A nanobody against a catechol 2,3-dioxygenase-like enzyme

Our target is a catechol 2,3-dioxygenase-like lactoylglutathione lyase family enzyme from Actinomycetota.

Target sequence: MQISNVLAGVAVSDLPRARRWYESLFGRGVDAEPMAGLVEWHTPGGVVQLVSDPERAGGSLVTLQVPDARQALTELAERDGPTVDLDDTTSDKVLFARVTDPDGNAITVVQVREGVRLSP

Starting nanobody, numbered sequentially along the chain: EVQLVESGGGLVQTGDSLRLSCAASGSTSGINNMAWFRQAPGKQRELVARVVTGYDPYYADFAKVRFTISRDTAKQTVYLQMSSLRPEDTAVYYCAVVLSGTFYWGQGTQVTVSS

Folding the sequences together gives this model.
Amino acid sequence: MQISNVLAGVAVSDLPRARRWYESLFGRGVDAEPMAGLVEWHTPGGVVQLVSDPERAGGSLVTLQVPDARQALTELAERDGPTVDLDDTTSDKVLFARVTDPDGNAITVVQVREGVRLSP
Amino acid sequence: EVQLVESGGGLVQTGDSLRLSCAASGSTSGINNMAWFRQAPGKQRELVARVVTGYDPYYADFAKVRFTISRDTAKQTVYLQMSSLRPEDTAVYYCAVVLSGTFYWGQGTQVTVSS
């Protein structure tokens, strides 16, 4: 199997409400709408998809690696998104915060600490 | 492990009200997403309503006016109050919860609405 990309799907119950929440999370509008019921943000590391799938909503787990987690969370709060605590004590390898979306999906924002290489 | 016990289904007439209950038991710590689905004969299962900790409830369009989802977190119980029932509401109603990304489903309770 030759894989050219990886796309992360997040199942949601109400696409308009979820879209607004994720626009706040990413700080920008969607990059694509390939078909009805599916929108995307395109990042250098991959694609995040919102998929209208009420039966699976709430069961998605996505980790977003960012260069500066504290700044990302501060900007999220400034855009009237959720205020969440950054965990900077549990791991000597990462800083992280868990954000819950309107369907209960778990979105983790993570920063790899400077000078750290994550092992497989 | 989570077990779901649904109750409150039955045979009713058009215009009646009915209250469904679903109690979650077992390892229930961390449940933040409770929902009602329904499946009518010959149709795919569809979401009726969902409640998530920290957010307003979501309702499917057919449910917005006539149904109310509520939650008793102390009892880990979710309710569906159904009003102005119609024959098209006839279905098996399922309770669902999500814990650590895993869906748990009840066995369903039958609601039958006669003319």

Every structure and outcome here is computed, and none is measured.

We compare each candidate with the best design so far, the reference, which is initially the starting nanobody. The first carries P57I and Y58D in the binder's CDR2. The reference has no reliable pose, so we cannot say what the old residues touch. The pair is computed to be unfavorable. The candidate's placement is also uncertain, leaving no contacts to explain why.

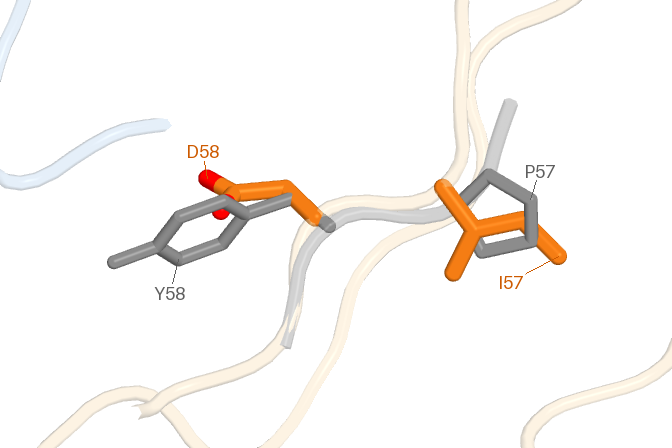
P57I and Y58D, with the old binder overlaid on the new pose, old side chains gray, new ones orange, and no target residues (blue in close-ups) near enough to draw. Each close-up shows one of several predicted models, with close polar atoms joined by dashes; the text counts only contacts that most of the models share.

Next come Y55Q in CDR2 and G101L in CDR3, again with no known contacts to start from. The modelled interaction gets weaker. The pose stays unresolved, and we cannot separate the two effects.

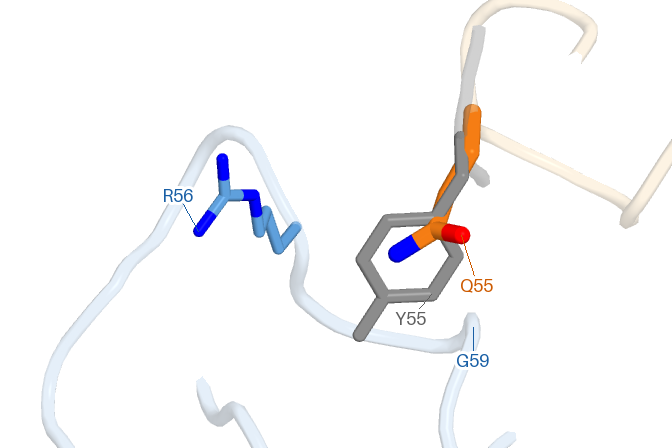
Y55Q near target R56 and G59, with the old binder overlaid on the new pose.

R50T with Y58D takes a positive charge out of CDR2 and adds a negative one. This is a poorer predicted binder, still without a trustworthy pose.

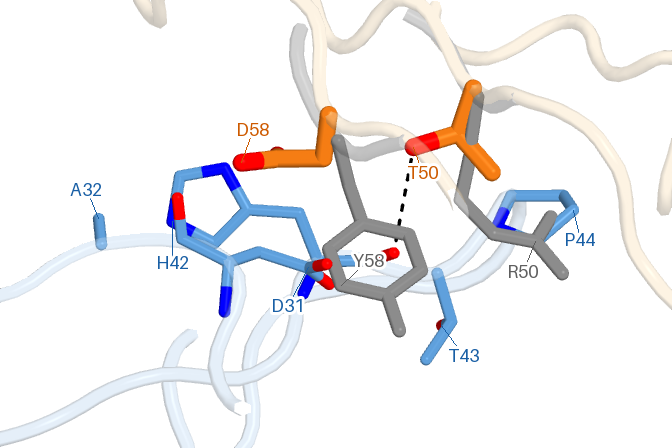
R50T and Y58D near target D31, A32 and H42 to P44, with the old binder overlaid on the new pose.

Y58N, on its own, trades the aromatic ring for a small amide. The substitution is computed to be unfavorable. The ring may matter, though we have no dependable contacts to say how.

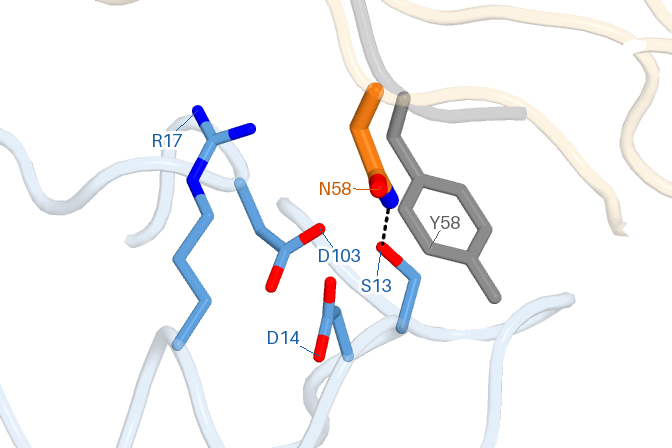
Y58N near target S13, D14, R17 and D103.

In CDR3, F103K replaces a hydrophobic ring of unknown role with a flexible, charged chain. The modelled interaction weakens, and no clear binding mode emerges to account for it.

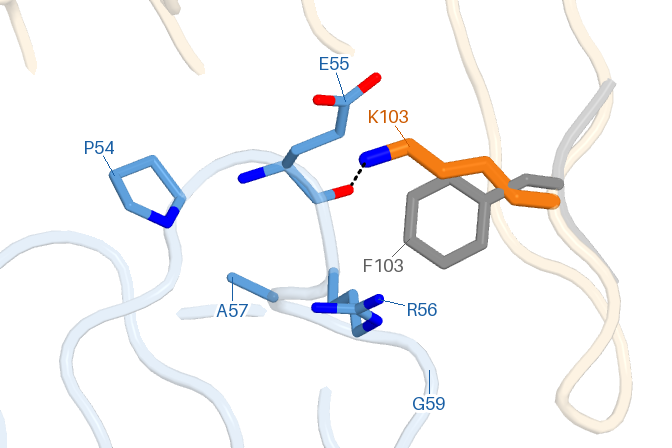
F103K near target P54 to A57 and G59.

Y55H and Y58I now replace two CDR2 tyrosines at once. We get a poorer predicted binder, whose placement is too doubtful to interpret.

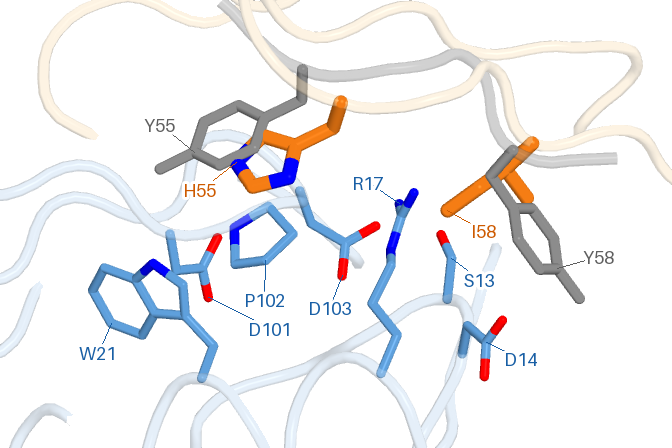
Y55H and Y58I near target S13, D14, R17, W21 and D101 to D103.

V52Y puts a large ring in place of a compact CDR2 side chain. It is computed to be unfavorable. Bulk could be the trouble, but without a settled pose that is a guess.

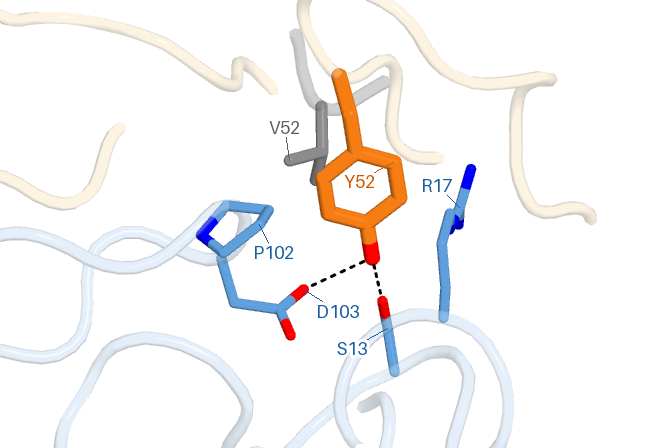
V52Y near target S13, R17, P102 and D103, with the old binder overlaid on the new pose.

Now take M34Q in CDR1 with T53K in CDR2, where neither old residue has a known partner. The modelled interaction gets much stronger, and this becomes the reference. We now have a credible pose, yet neither Q34 nor K53 touches the target consistently. They may shape the neighboring loops, but the contacts do not explain the gain or tell us which substitution brings it.

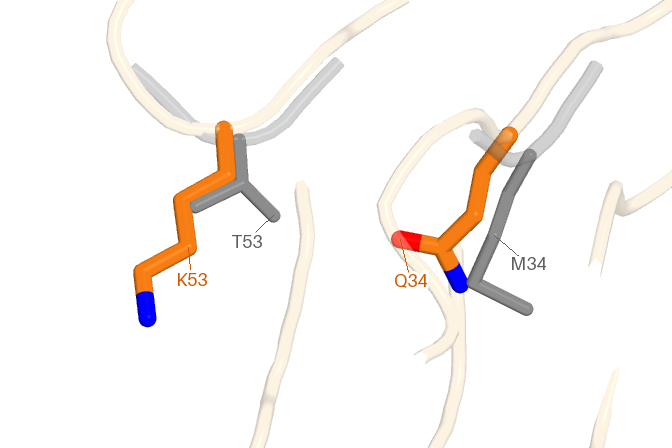
M34Q and T53K, with no target residue near enough to draw.

On this background we try Y58S. The binder's Y58 rests against target S13 and D14. The candidate is a far poorer predicted binder, and its pose becomes uncertain. Serine probably cannot cover the surface that the ring does, which fits the earlier setbacks with smaller residues here.

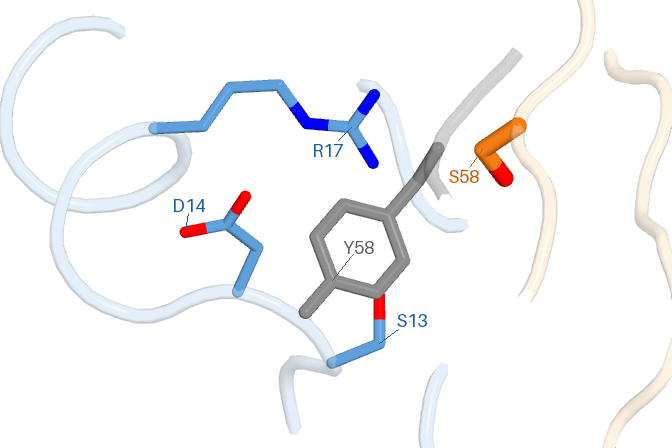
Y58S near target S13, D14 and R17.

N33H alters a CDR1 asparagine that hydrogen bonds to the target backbone at A57 and D103. This is computed to be strongly unfavorable. No reliable pose remains, perhaps because the larger ring cannot reproduce the amide's bonding geometry.

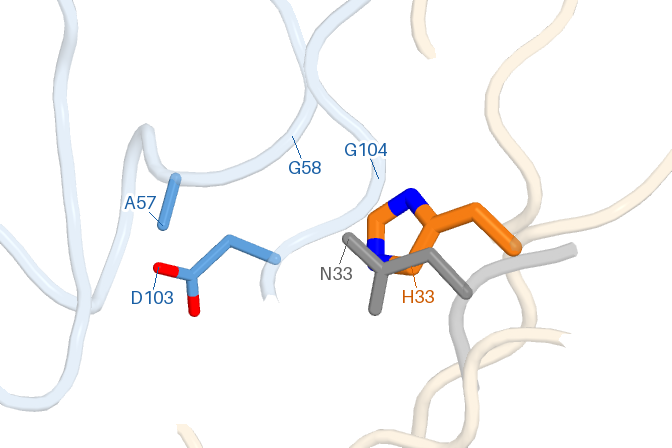
N33H near target A57, G58, D103 and G104.

G101F adds a ring in CDR3, where the glycine only grazes target G59. The modelled interaction gets weaker. F101 does pack against target L61 and A106, so added contact alone is not enough. A bulky, nonpolar group may sit poorly beside the exposed backbone there.

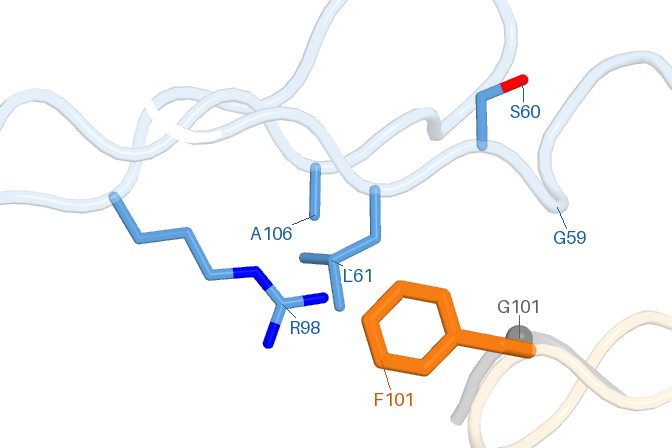
G101F near target G59 to L61, R98 and A106.

G101N gives that same glycine, with its light touch on G59, an amide instead. This is a better predicted binder, and we adopt it as the reference. N101 packs on target G59 and hydrogen bonds to the backbone of S60. Elsewhere, binder F103 picks up target G58, while binder V52 and Y55 lose their packing on G104 and T100, respectively. Unlike phenylalanine, a small polar side chain can satisfy the backbone, which is the likely advantage.

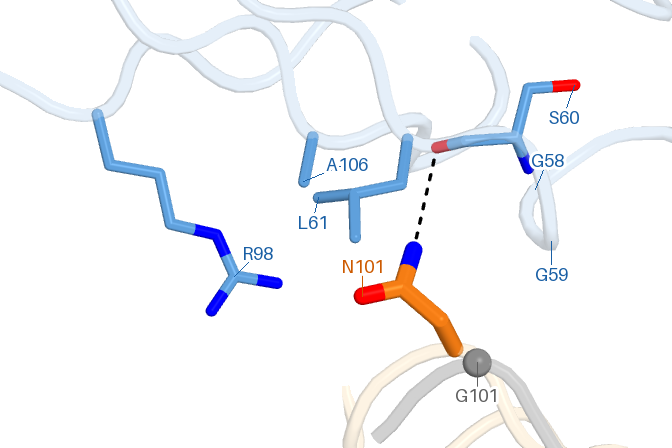
G101N near target G58 to L61, R98 and A106.

Back in CDR2, we combine Y55R and P57G. The binder's Y55 hydrogen bonds to target W21 and the T100 backbone, and lies against W21, D101 and P102. Its P57 just brushes target R17. The pair is computed to be highly unfavorable, and the pose is no longer dependable. Losing the tyrosine's fit is a plausible cause, although glycine may also loosen the loop.

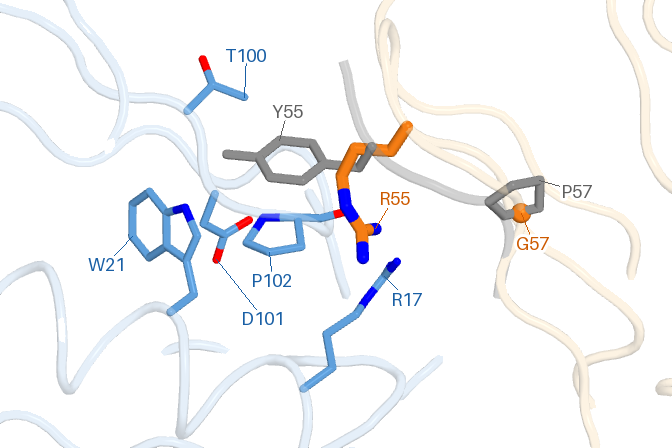
Y55R and P57G near target R17, W21 and T100 to P102, with the variant overlaid on the earlier design's pose.

Y55V changes that same tyrosine alone, with the same contacts at stake. The modelled interaction becomes much weaker, again with no clear pose. Valine has neither the ring's reach nor its hydroxyl, so the site probably needs one or both.

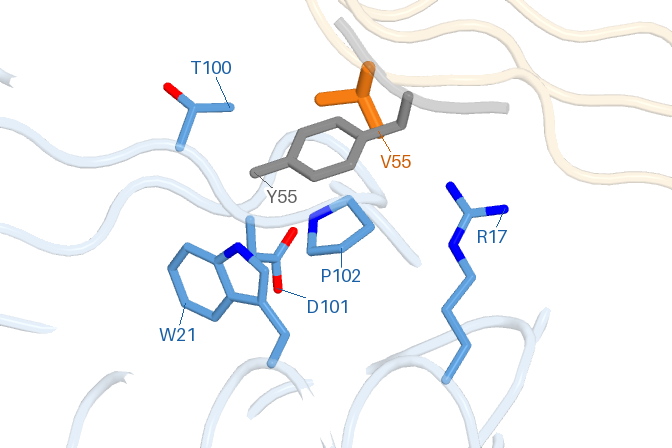
Y55V near target R17, W21 and T100 to P102.

S100G trims a CDR3 serine that makes no persistent contact with the target. Predicted binding is essentially unchanged, and we keep the reference. The glycine makes no lasting contact either, though binder Y55 regains its packing on target T100. This side chain seems dispensable.

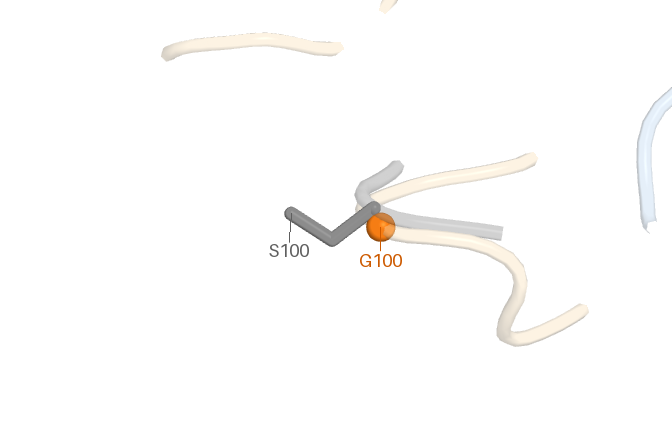
S100G, with no target residue near enough to draw.

Consider N32Q in CDR1 together with F103H in CDR3. The binder's N32 lightly touches target T100 and G104, and its F103 packs against E55, R56, G58 and G59. The combination is computed to be favorable and becomes the reference. Q32 has no stable partner, while H103 still packs on target R56 and now hydrogen bonds to the backbone of E55 and R56. Binder Y55, V98 and W105 also gain packing on target T100, G58 and E55, respectively. A ring that can hydrogen bond plausibly suits this loop, as phenylalanine and lysine each offer only part of that chemistry. Still, we cannot credit histidine alone.

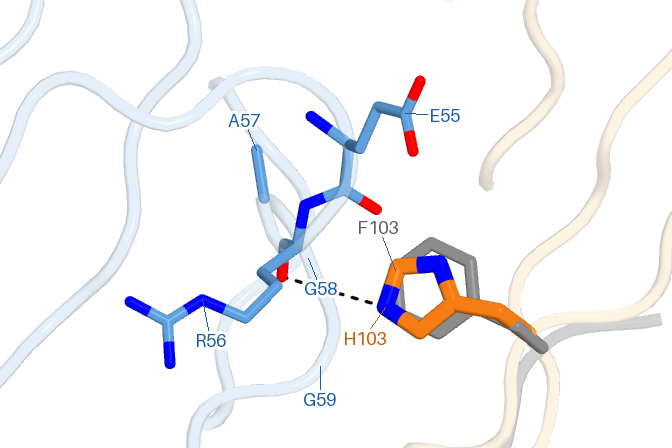
F103H near target E55 to G59.

Then we have N33G with Y55F. In this reference, binder N33 hydrogen bonds to the target's D103 backbone, and Y55 bonds to W21 and the T100 backbone while packing along T100 to P102. The result is a much poorer predicted binder. G33 has no lasting contact, and F55 packs on W21 and T100 to P102 without either hydrogen bond. Binder H103 also loses its bond to the R56 backbone. Packing apparently cannot replace these polar links, though the two substitutions' shares are unknown.

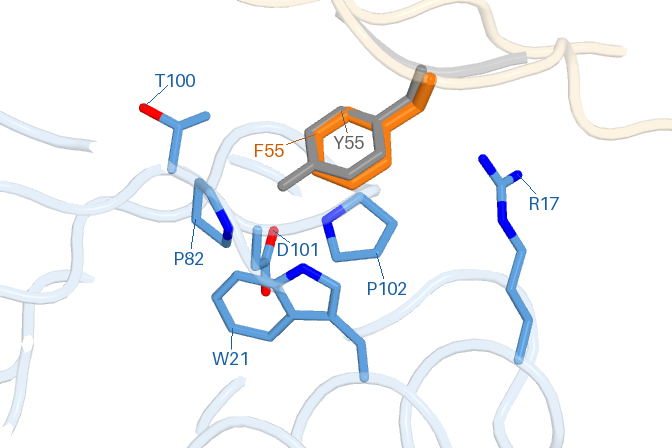
Y55F near target R17, W21, P82 and T100 to P102.

R50G and V52T both fall in CDR2. The binder's R50 forms a salt bridge with target D103 and hydrogen bonds to S13 and the P54 backbone, while V52 sits against P102, D103 and G104. The modelled interaction gets far weaker, and the pose becomes unreliable. Removing the arginine's network is a likely reason, but making position 52 polar may contribute.

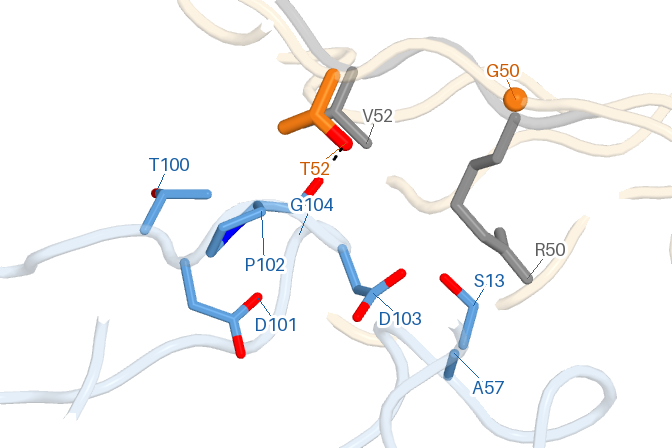
R50G and V52T near target S13, A57 and T100 to G104.

The best design therefore carries N32Q, M34Q, T53K, G101N and F103H. It is a far better predicted binder than the start, with a confidently modelled interface.

Final sequence: EVQLVESGGGLVQTGDSLRLSCAASGSTSGIQNQAWFRQAPGKQRELVARVVKGYDPYYADFAKVRFTISRDTAKQTVYLQMSSLRPEDTAVYYCAVVLSNTHYWGQGTQVTVSS

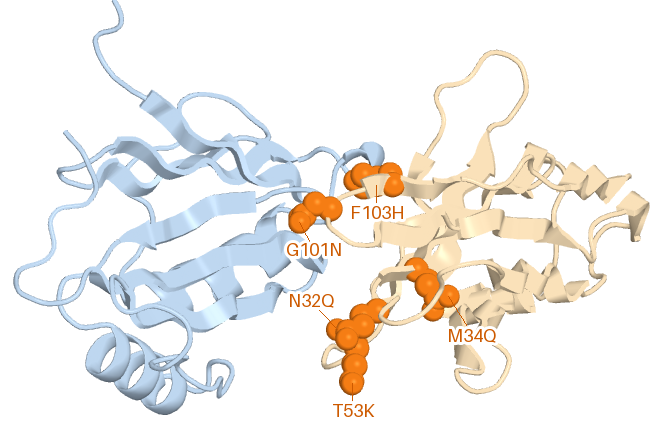
The final complex, with the target pale blue, the binder pale orange and side chains that differ from the start as orange spheres.

So what does this target want? The predictions favor side chains that hydrogen bond to its exposed loop backbone. That means asparagine at binder position 33 for target D103, asparagine at 101, which in the final model bonds to G59 and packs on G59 and L61, and probably histidine at 103 for E55 and R56. In CDR2, they favor arginine at 50 to pair with target D103, a compact valine at 52 against P102 to G104, tyrosine at 55 to bond with W21 and T100, and tyrosine at 58 over S13 and D14.

Other modelled contacts go untested. Binder F37, L47 and W105 pack around target P54 and E55, binder R45 forms a salt bridge with E55, V98 rests on G58, and the backbone of D56 bonds to R17.

The predictions also favor keeping Q34 and K53 together, and Q32 alongside H103, although Q32, Q34 and K53 make no steady contact. They argue against replacing Y55 or Y58, disturbing N33 or the R50 and V52 pair, and putting a bulky hydrophobic residue at 101.